# A nanobody against a DUF86 domain-containing protein

The nanobody covers a largely helical surface on a DUF86 domain-containing protein from a Hadesarchaea archaeon. Exposed leucines and phenylalanines form a hydrophobic patch, bordered by arginines and acidic residues. Every structure and binding outcome described here is a computational prediction, not a measurement.

Target sequence: MREYHEFSEALKRLELIHTLGPENLVKFRFVVDLGERSVEEAVRALFRMGQLALGGKEPPGDDQQLISLLRRRKILSSAQVRKMRSLLTFRKALLEAKSGEESISAREVYAAFEKLRKDLTELGRTLYGYLPFEMRER

Starting nanobody: QVKLEESGGGLVQAGGSLRLSCAASGRTSSIAIVGWFRQTPGKERELVAAIFRRSGVTHYADSVKGRFTISRDNAKSTVYLQMNSLKPEDTAVYYCAALVGEPAAEYWGPGTQVTVSS

Predicted starting complex, target first:
């Protein structure tokens, strides 16, 4: 399935970047840029998977409505809703760190990056399980 | 201890193609990631494409997906960027960059100009 493939590839890139260690996540422009783009791609693919998990009958008007519909349909738990909403704010936090790097330590960025990877992995697995059968085999 | 040199830039009509090369010399076996960035005057460099040397895993910016292909030839220590269906907005200086892991360091080439005329 194309959406899951894009998601999985973005997670592979994030895992490879994570192995570079905390200093490299903030010190090198190459790593920062690659990490930001991979997070954006993973989050975008995750939300497209969420839309597909709803079956397309009630298209959400925005990301917050999508998350609310996934909760109402009991596809996501309350804890998973909080995790998926935090993904929307993580991108904003990365932009703030890029513009004011002295406000966030390398160790804090590394820990946030690890939590992000774990949350994306859990949410992706959950949403994949709710995709229509014919889409899961593609 | 790694030096990068880009080549293959030039002037091309919209819709045309160019292939950029990034030749690496020095301790090239320690390179973990190679990427292409581009920059227009007055703007920050943006990541265009990247490839992980050992795994071959790639990444592309949305603006170039389906048009650009990054590839590697590890025997020649060279990374290529095949640019097809070029648009005037692709006009920029293109930079090759490499990340090495031991010790961690980032190297940049001097850049090559790509100009796409309408």
């Amino acid at each position: 399935m194309r959406e899951y493939h894009e998601f999985s590839e973005a997670l592979k890139r994030l895992e490879l970047i994570h192995t570079l260690g905390p200093e490299n996540l903030v010190k090198f422009r190459f790593v920062v840029d690659l990490g930001e783009r991979s997070v954006e791609e993973a989050v975008r693919a995750l939300f497209r998977m969420g839309q597909l998990a709803l079956g397309g009958k009630e298209p959400p008007g925005d990301d917050q409505q999508l998350i609310s519909l996934l909760r109402r349909r009991k596809i996501l738990s309350s804890a998973q809703v909080r995790k998926m909403r935090s993904l929307l704010t993580f991108r904003k936090a990365l932009l703030e760190a890029k513009s004011g790097e002295e406000s966030i330590s390398a160790r804090e960025v590394y820990a946030a990056f690890e939590k992000l990877r774990k949350d994306l992995t859990e949410l992706g697995r959950t949403l994949y399980g709710y995709l229509p059968f014919e889409m899961r085999e593609r | 201890q790694v030096k990068l040199e880009e080549s293959g830039g030039g002037l091309v009509q919209a819709g045309g193609s160019l292939r950029l090369s990034c030749a690496a010399s020095g301790r090239t076996s320690s390179i973990a990631i190679v990427g292409w960035f581009r920059q227009t005057p007055g703007k920050e460099r943006e990541l265009v494409a990247a490839i992980f040397r050992r795994s071959g895993v790639t990444h592309y910016a949305d603006s170039v997906k389906g048009r650009f292909t990054i590839s590697r030839d590890n025997a020649k220590s060279t990374v290529y960027l095949q640019m097809n269906s070029l648009k005037p907005e692709d006009t920029a200086v293109y930079y090759c960059a490499a990340l090495v892991g031991e010790p961690a360091a980032e190297y940049w080439g001097p850049g090559t100009q790509v100009t796409v005329s309408s």

Numbering runs sequentially along each chain, without an antibody numbering scheme. At the start, the binder's CDR2 lies against target R13, L16, L34 and R37, and its CDR3 against target L20 and F28 through V31. CDR1 and the framework also touch target F30 and L34, while framework residues D62 and K65 form salt bridges with target R44 and E41, respectively. Each trial modifies the incumbent, the best design so far, and is compared with it.

## The rim around target L20

Trial 1 changes A to R at position 104 in CDR3, and the variant is predicted to bind better. The alanine touches only target F28. The arginine keeps that contact, packs against target L20 and N24, and hydrogen bonds to the backbone of L20. Its long stem and polar tip probably suit a rim where hydrophobic side chains lie beside exposed backbone. R104 enters the incumbent.

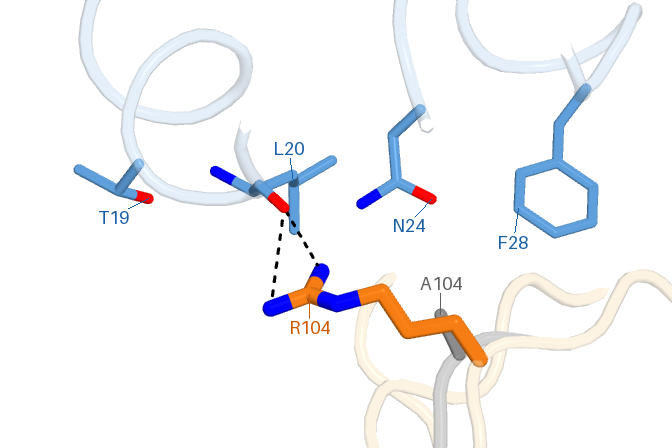
A to R at binder position 104 near target L20, N24 and F28, with the old side chain gray, the new one orange and target residues blue. Here and below, any dashes link polar atoms that lie close in one sampled model; the text goes by what most predictions agree on, which may be fewer bonds.

Trial 2 changes A to N at position 32 in CDR1, leaving predicted binding about the same. The alanine has no steady target contact, whereas the asparagine reaches target L20. Elsewhere, binder V57 loses contact with target R13, which may offset the gain. The incumbent keeps A32.

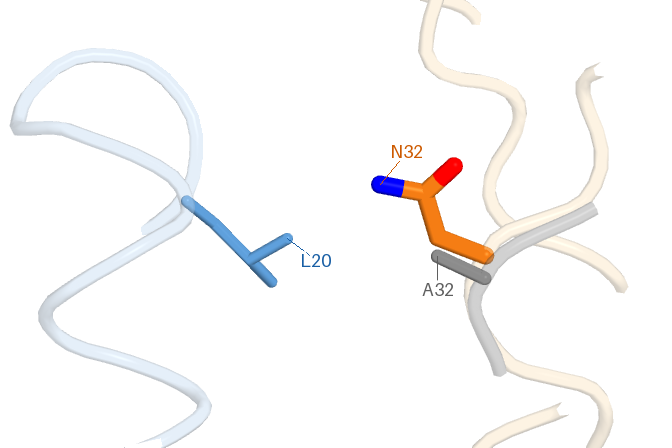
A to N at binder position 32, with target L20.

Trial 3, R to N at position 104, is predicted to diminish binding. The asparagine touches target F28 and hydrogen bonds to N24, but gives up both the packing and the backbone bond at L20. Binder F37 also loses target D33, and binder A50 and A97 lose target F30, although binder E44 gains a salt bridge with target R29. The shorter side chain seems unable to span the rim, and R104 stays.

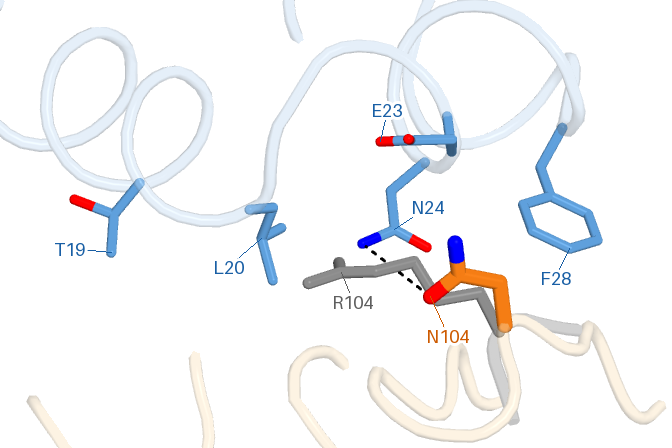
R to N at binder position 104, with target L20, N24 and F28.

## CDR2 against target R13 and L16

In trial 4, V to Y at position 57 gives a variant predicted to bind far worse. The valine in this CDR2 position rests against target R13 and L16. With tyrosine, no reliable binding arrangement emerges, so its contacts cannot be read. The ring may be too bulky for the space, and the incumbent retains valine.

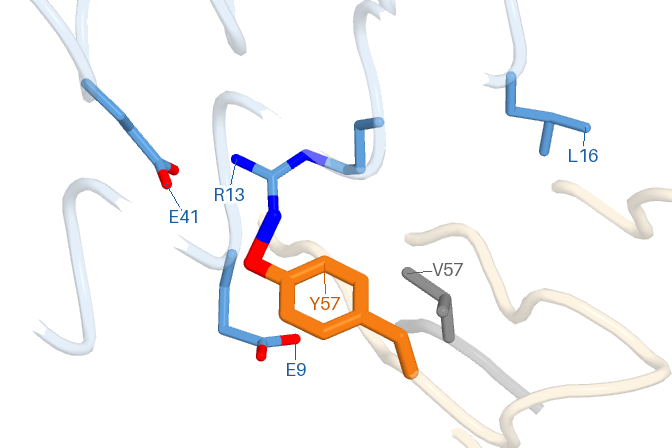
V to Y at binder position 57, with target E9, R13, L16 and E41.

Trial 5 substitutes F to W at position 52, also in CDR2, and is predicted to bind worse. The phenylalanine packs against target R13, L16 and L34, and tryptophan adds I17. Binder L99 picks up target F30, but binder F37, V57 and A97 lose their contacts with target D33, R13 and F30, respectively. The larger ring plausibly gains its reach by unsettling the rest of the interface. F52 remains.

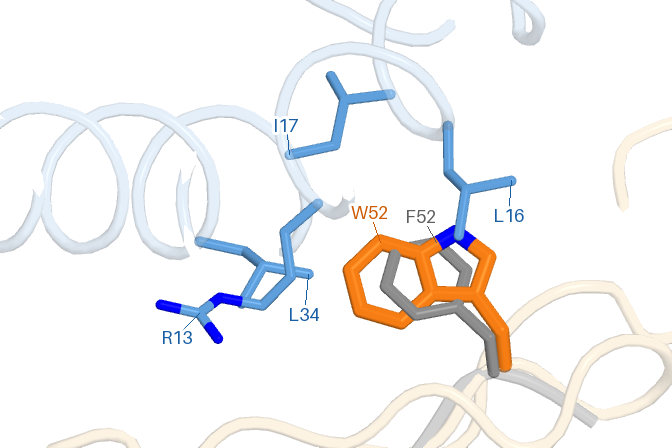
F to W at binder position 52, with target R13, L16, I17 and L34.

## CDR3 beside target F28

With A to D at position 105, trial 6 is predicted to diminish binding. Both residues only graze target F28, so the contacts do not explain the loss. A carboxylate may be unwelcome beside the aromatic ring and the binder's own E106. The substitution is dropped.

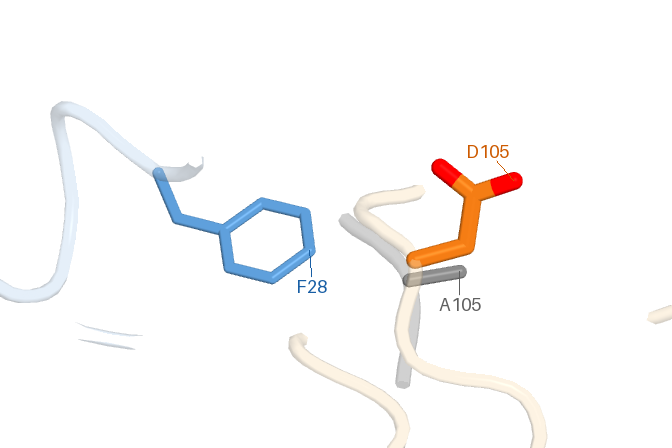
A to D at binder position 105, with target F28.

Trial 7 combines L to S at position 99 with E to R at position 102, and the pair is predicted to boost binding. The leucine packs against target L20, F28 and V31, while the smaller serine touches F30 instead. Position 102 makes no steady target contact before or after. Serine might let CDR3 settle more comfortably, or the charge reversal might act at a distance, but the trial cannot separate these effects. Both substitutions are carried forward.

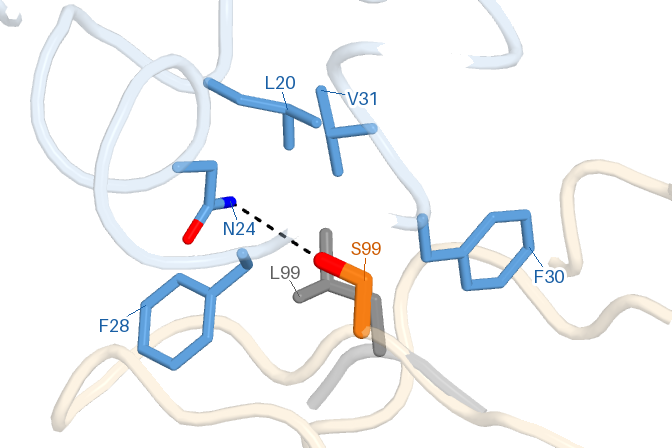
L to S at binder position 99, with target L20, F28, F30 and V31.

## The helical face around target L34

Trial 8 changes H to W at position 59 in CDR2, with little change in predicted binding. Both rings pack against target R13, L34 and R37 and hydrogen bond to E41, consistent with each offering a flat face and an NH donor. Binder F52 gains target I17, but binder T58 loses its backbone hydrogen bond to target R13, and binder R104 lets go of target L20. The incumbent keeps histidine.

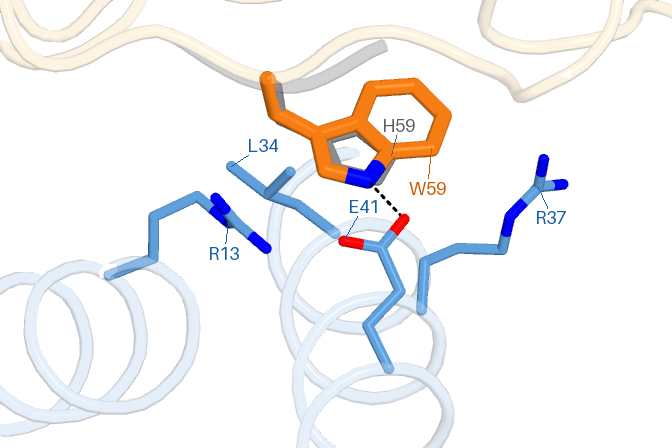
H to W at binder position 59, with target R13, L34, R37 and E41.

The variant in trial 9, F to V at position 52, is predicted to bind far worse. Of the phenylalanine's partners, target R13, L16 and L34, valine keeps only L16. The binder shifts: its I33 gains target F28, but I33 and A50 lose target L34, and V57 loses target R13. Together with the tryptophan result, this suggests that the site needs a well-matched size as well as hydrophobicity. The valine is discarded.

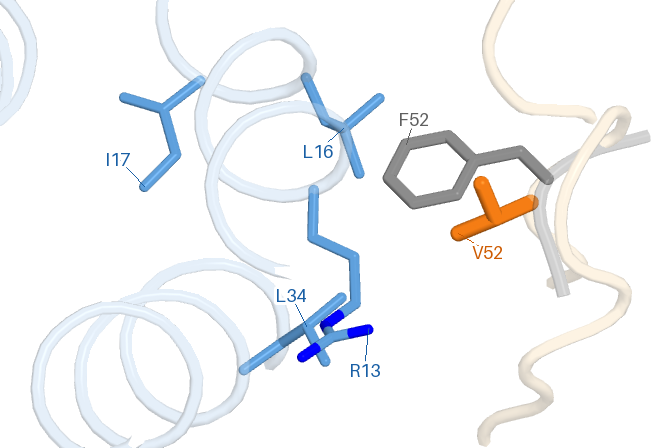
F to V at binder position 52, with target R13, L16, I17 and L34.

## Around target F30 and L16

Trial 10 pairs A to Y at position 32 with E to S at position 106, and is predicted to diminish binding sharply. In the incumbent, A32 just brushes target L20, while E106 in CDR3 packs against target F28 and F30 and hydrogen bonds to the backbone of R29 and F30. The variant has no dependable placement on the target. Serine is probably too short for those bonds, but tyrosine could also crowd the rim. Neither is kept.

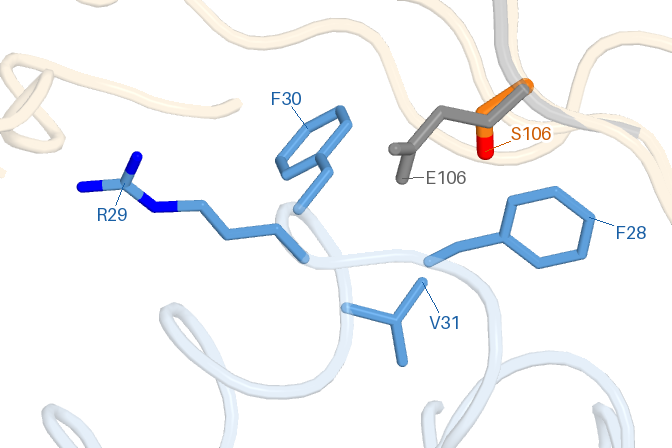
E to S at binder position 106, with the variant laid onto the earlier design's pose beside target F28, R29, F30 and V31.

For trial 11, F to E at position 52, the prediction is much worse binding. The ring's packing against target R13, L16 and L34 gives way to an uncertain pose. Although the nearby arginine might seem to invite an acid, the leucines probably make this a poor place to bury a charge. F52 stays.

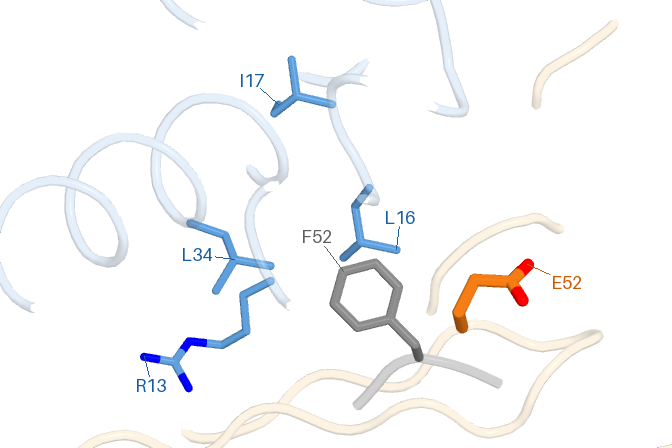
F to E at binder position 52, with target R13, L16, I17 and L34.

Trial 12 makes two substitutions, A to V at position 105 and E to L at position 106, which together are predicted to diminish binding greatly. A105 has only a glancing contact with target F28, while E106 bonds to the target backbone. No credible pose is found for the variant. Leucine could pack against phenylalanines but cannot accept hydrogen bonds with its side chain, a plausible cause, though the valine may contribute. The incumbent is unchanged.

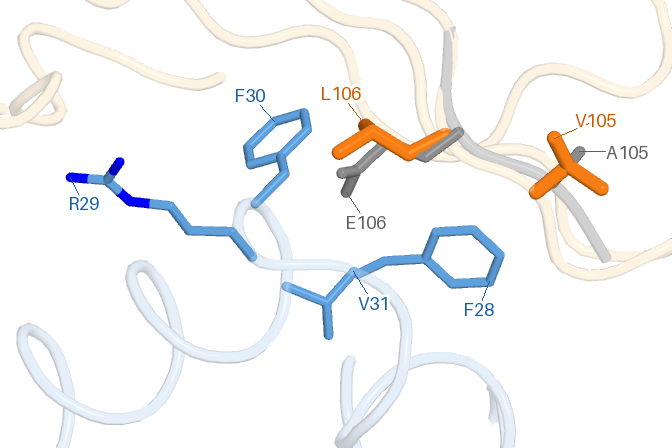
A to V at binder position 105 and E to L at 106, with the variant laid onto the earlier design's pose beside target F28, R29, F30 and V31.

Trial 13 changes E to P at position 106 alone, and this variant is predicted to bind far worse. The glutamate's packing and backbone bonds around target F28, R29 and F30 disappear, and the binder adopts a different pose in which proline only skims target N24. This supports an anchoring role for glutamate, although proline may also distort CDR3. E106 is retained.

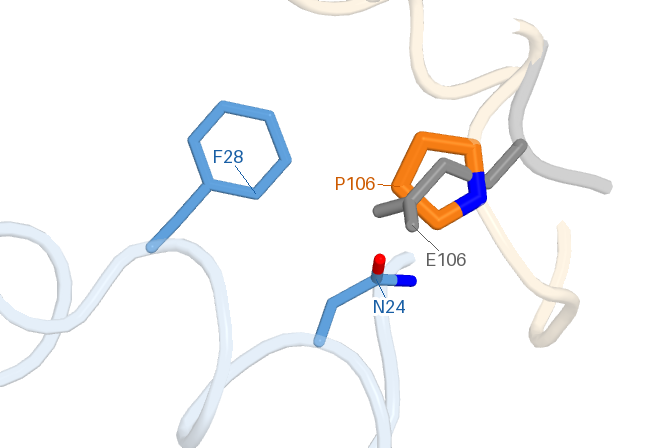
E to P at binder position 106, with the old binder laid onto the new pose near target N24 and F28.

## Where CDR1 and CDR3 meet the target

After V to T at position 34 in CDR1, trial 14 is predicted to bind about as well as the incumbent. The two side chains are similar in shape, and each has only marginal contact with target F30. The added hydroxyl appears to offer nothing, so valine stays.

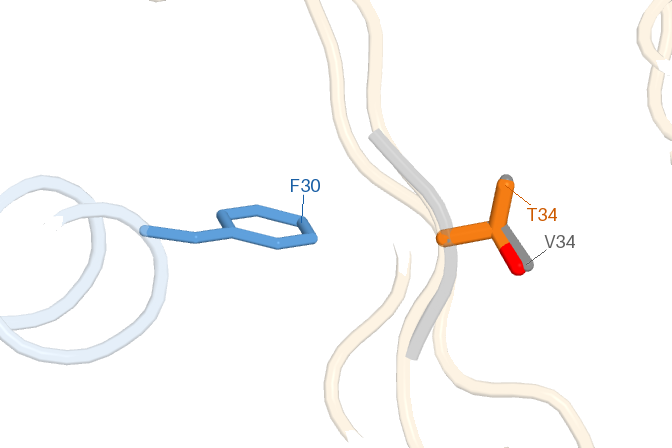
V to T at binder position 34, with target F30.

Trial 15 joins G to S at position 35 in CDR1 with R to K at position 104, a combination predicted to bind far worse. The pose changes. Where glycine grazes target F30, serine grazes F28, and lysine lies against target E23 without the arginine's hold on L20 and F28. Serine may crowd a tight spot, or lysine may miss the broader hydrogen bonding of a guanidinium group. The cause is unresolved, and both are set aside.

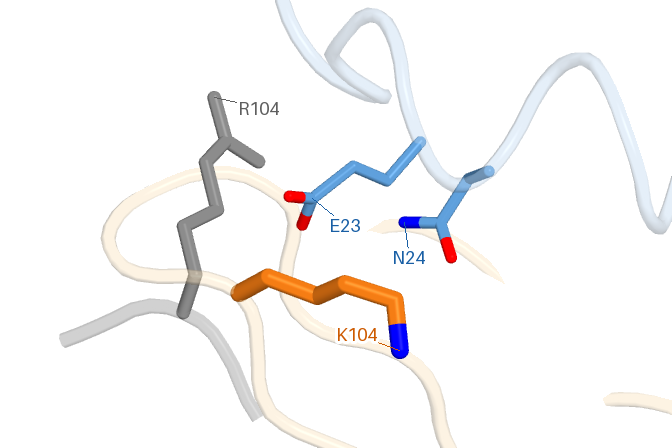
R to K at binder position 104, with the old binder laid onto the new pose near target E23 and N24.

Trial 16, S to N at position 99, leaves predicted binding essentially level. The residue's contact moves from target F30 to V31. Binder R104 gains a salt bridge with target E23 but stops packing against L20, and binder H59 loses target R37. These exchanges appear to balance, and the incumbent keeps serine.

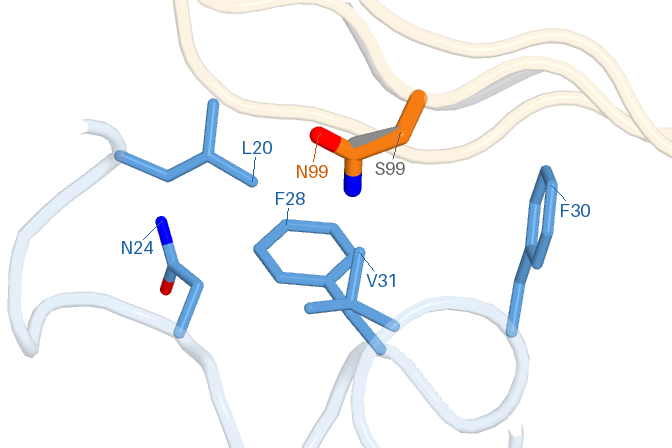
S to N at binder position 99, with target L20, F28, F30 and V31.

Trial 17 changes A to N at position 32, now alongside S99 and R102, and is predicted to boost binding. Asparagine turns the alanine's faint contact with target L20 into steady packing. Binder R104 trades its packing on L20 for target L25 and adds a hydrogen bond to the backbone of E23. The same substitution makes little difference in trial 2, so its value seems to depend on context, perhaps because L99 then already covers target L20. N32 enters the incumbent.

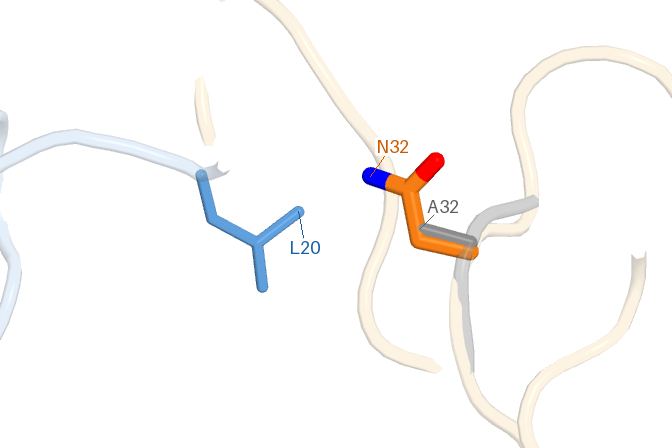
A to N at binder position 32, with target L20.

## The resulting interface

The trial 17 design is the best overall, carrying N32, S99, R102 and R104. It is predicted to bind far better than the starting nanobody, with a confidently modelled interface.

Final nanobody: QVKLEESGGGLVQAGGSLRLSCAASGRTSSINIVGWFRQTPGKERELVAAIFRRSGVTHYADSVKGRFTISRDNAKSTVYLQMNSLKPEDTAVYYCAASVGRPRAEYWGPGTQVTVSS

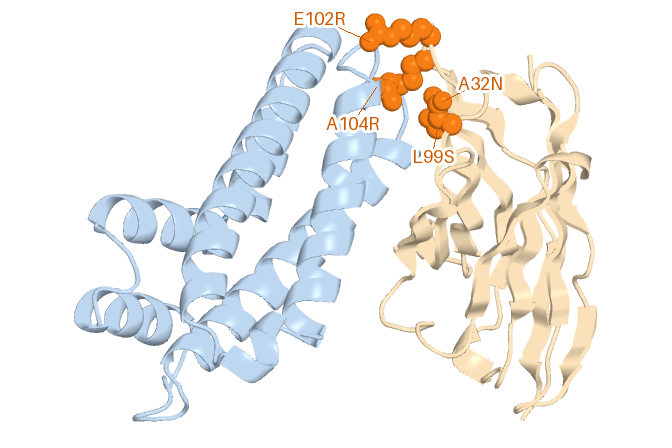
The whole final complex, with the target pale blue, the binder pale orange and side chains that differ from the start as orange spheres.

The predictions favor a binder that covers the hydrophobic patch and hydrogen bonds to the backbone along its edge. Binder position 106 appears to need glutamate, which reaches the backbone of target R29 and F30. Position 104 does best with arginine, long enough to lie across target L25 and F28 while bonding to the backbone of L20, G21 and E23. Against target R13, L16 and L34, position 52 prefers phenylalanine to larger, smaller or charged replacements, with a compact valine nearby at 57.

Binder position 59 accepts either histidine or tryptophan. Small polar residues are tolerated at 99, and asparagine at 32 helps in the presence of S99 and R102, a pair whose separate contributions are unknown. Binder I33, F37, L47 and A50 complete the packing around target F30 and L34, and the salt bridges from binder D62 and K65 persist, though none of these is varied. The predictions argue against tyrosine at 57, aspartate at 105, asparagine at 104 and giving up E106, and they show that an added local contact need not improve the interface as a whole.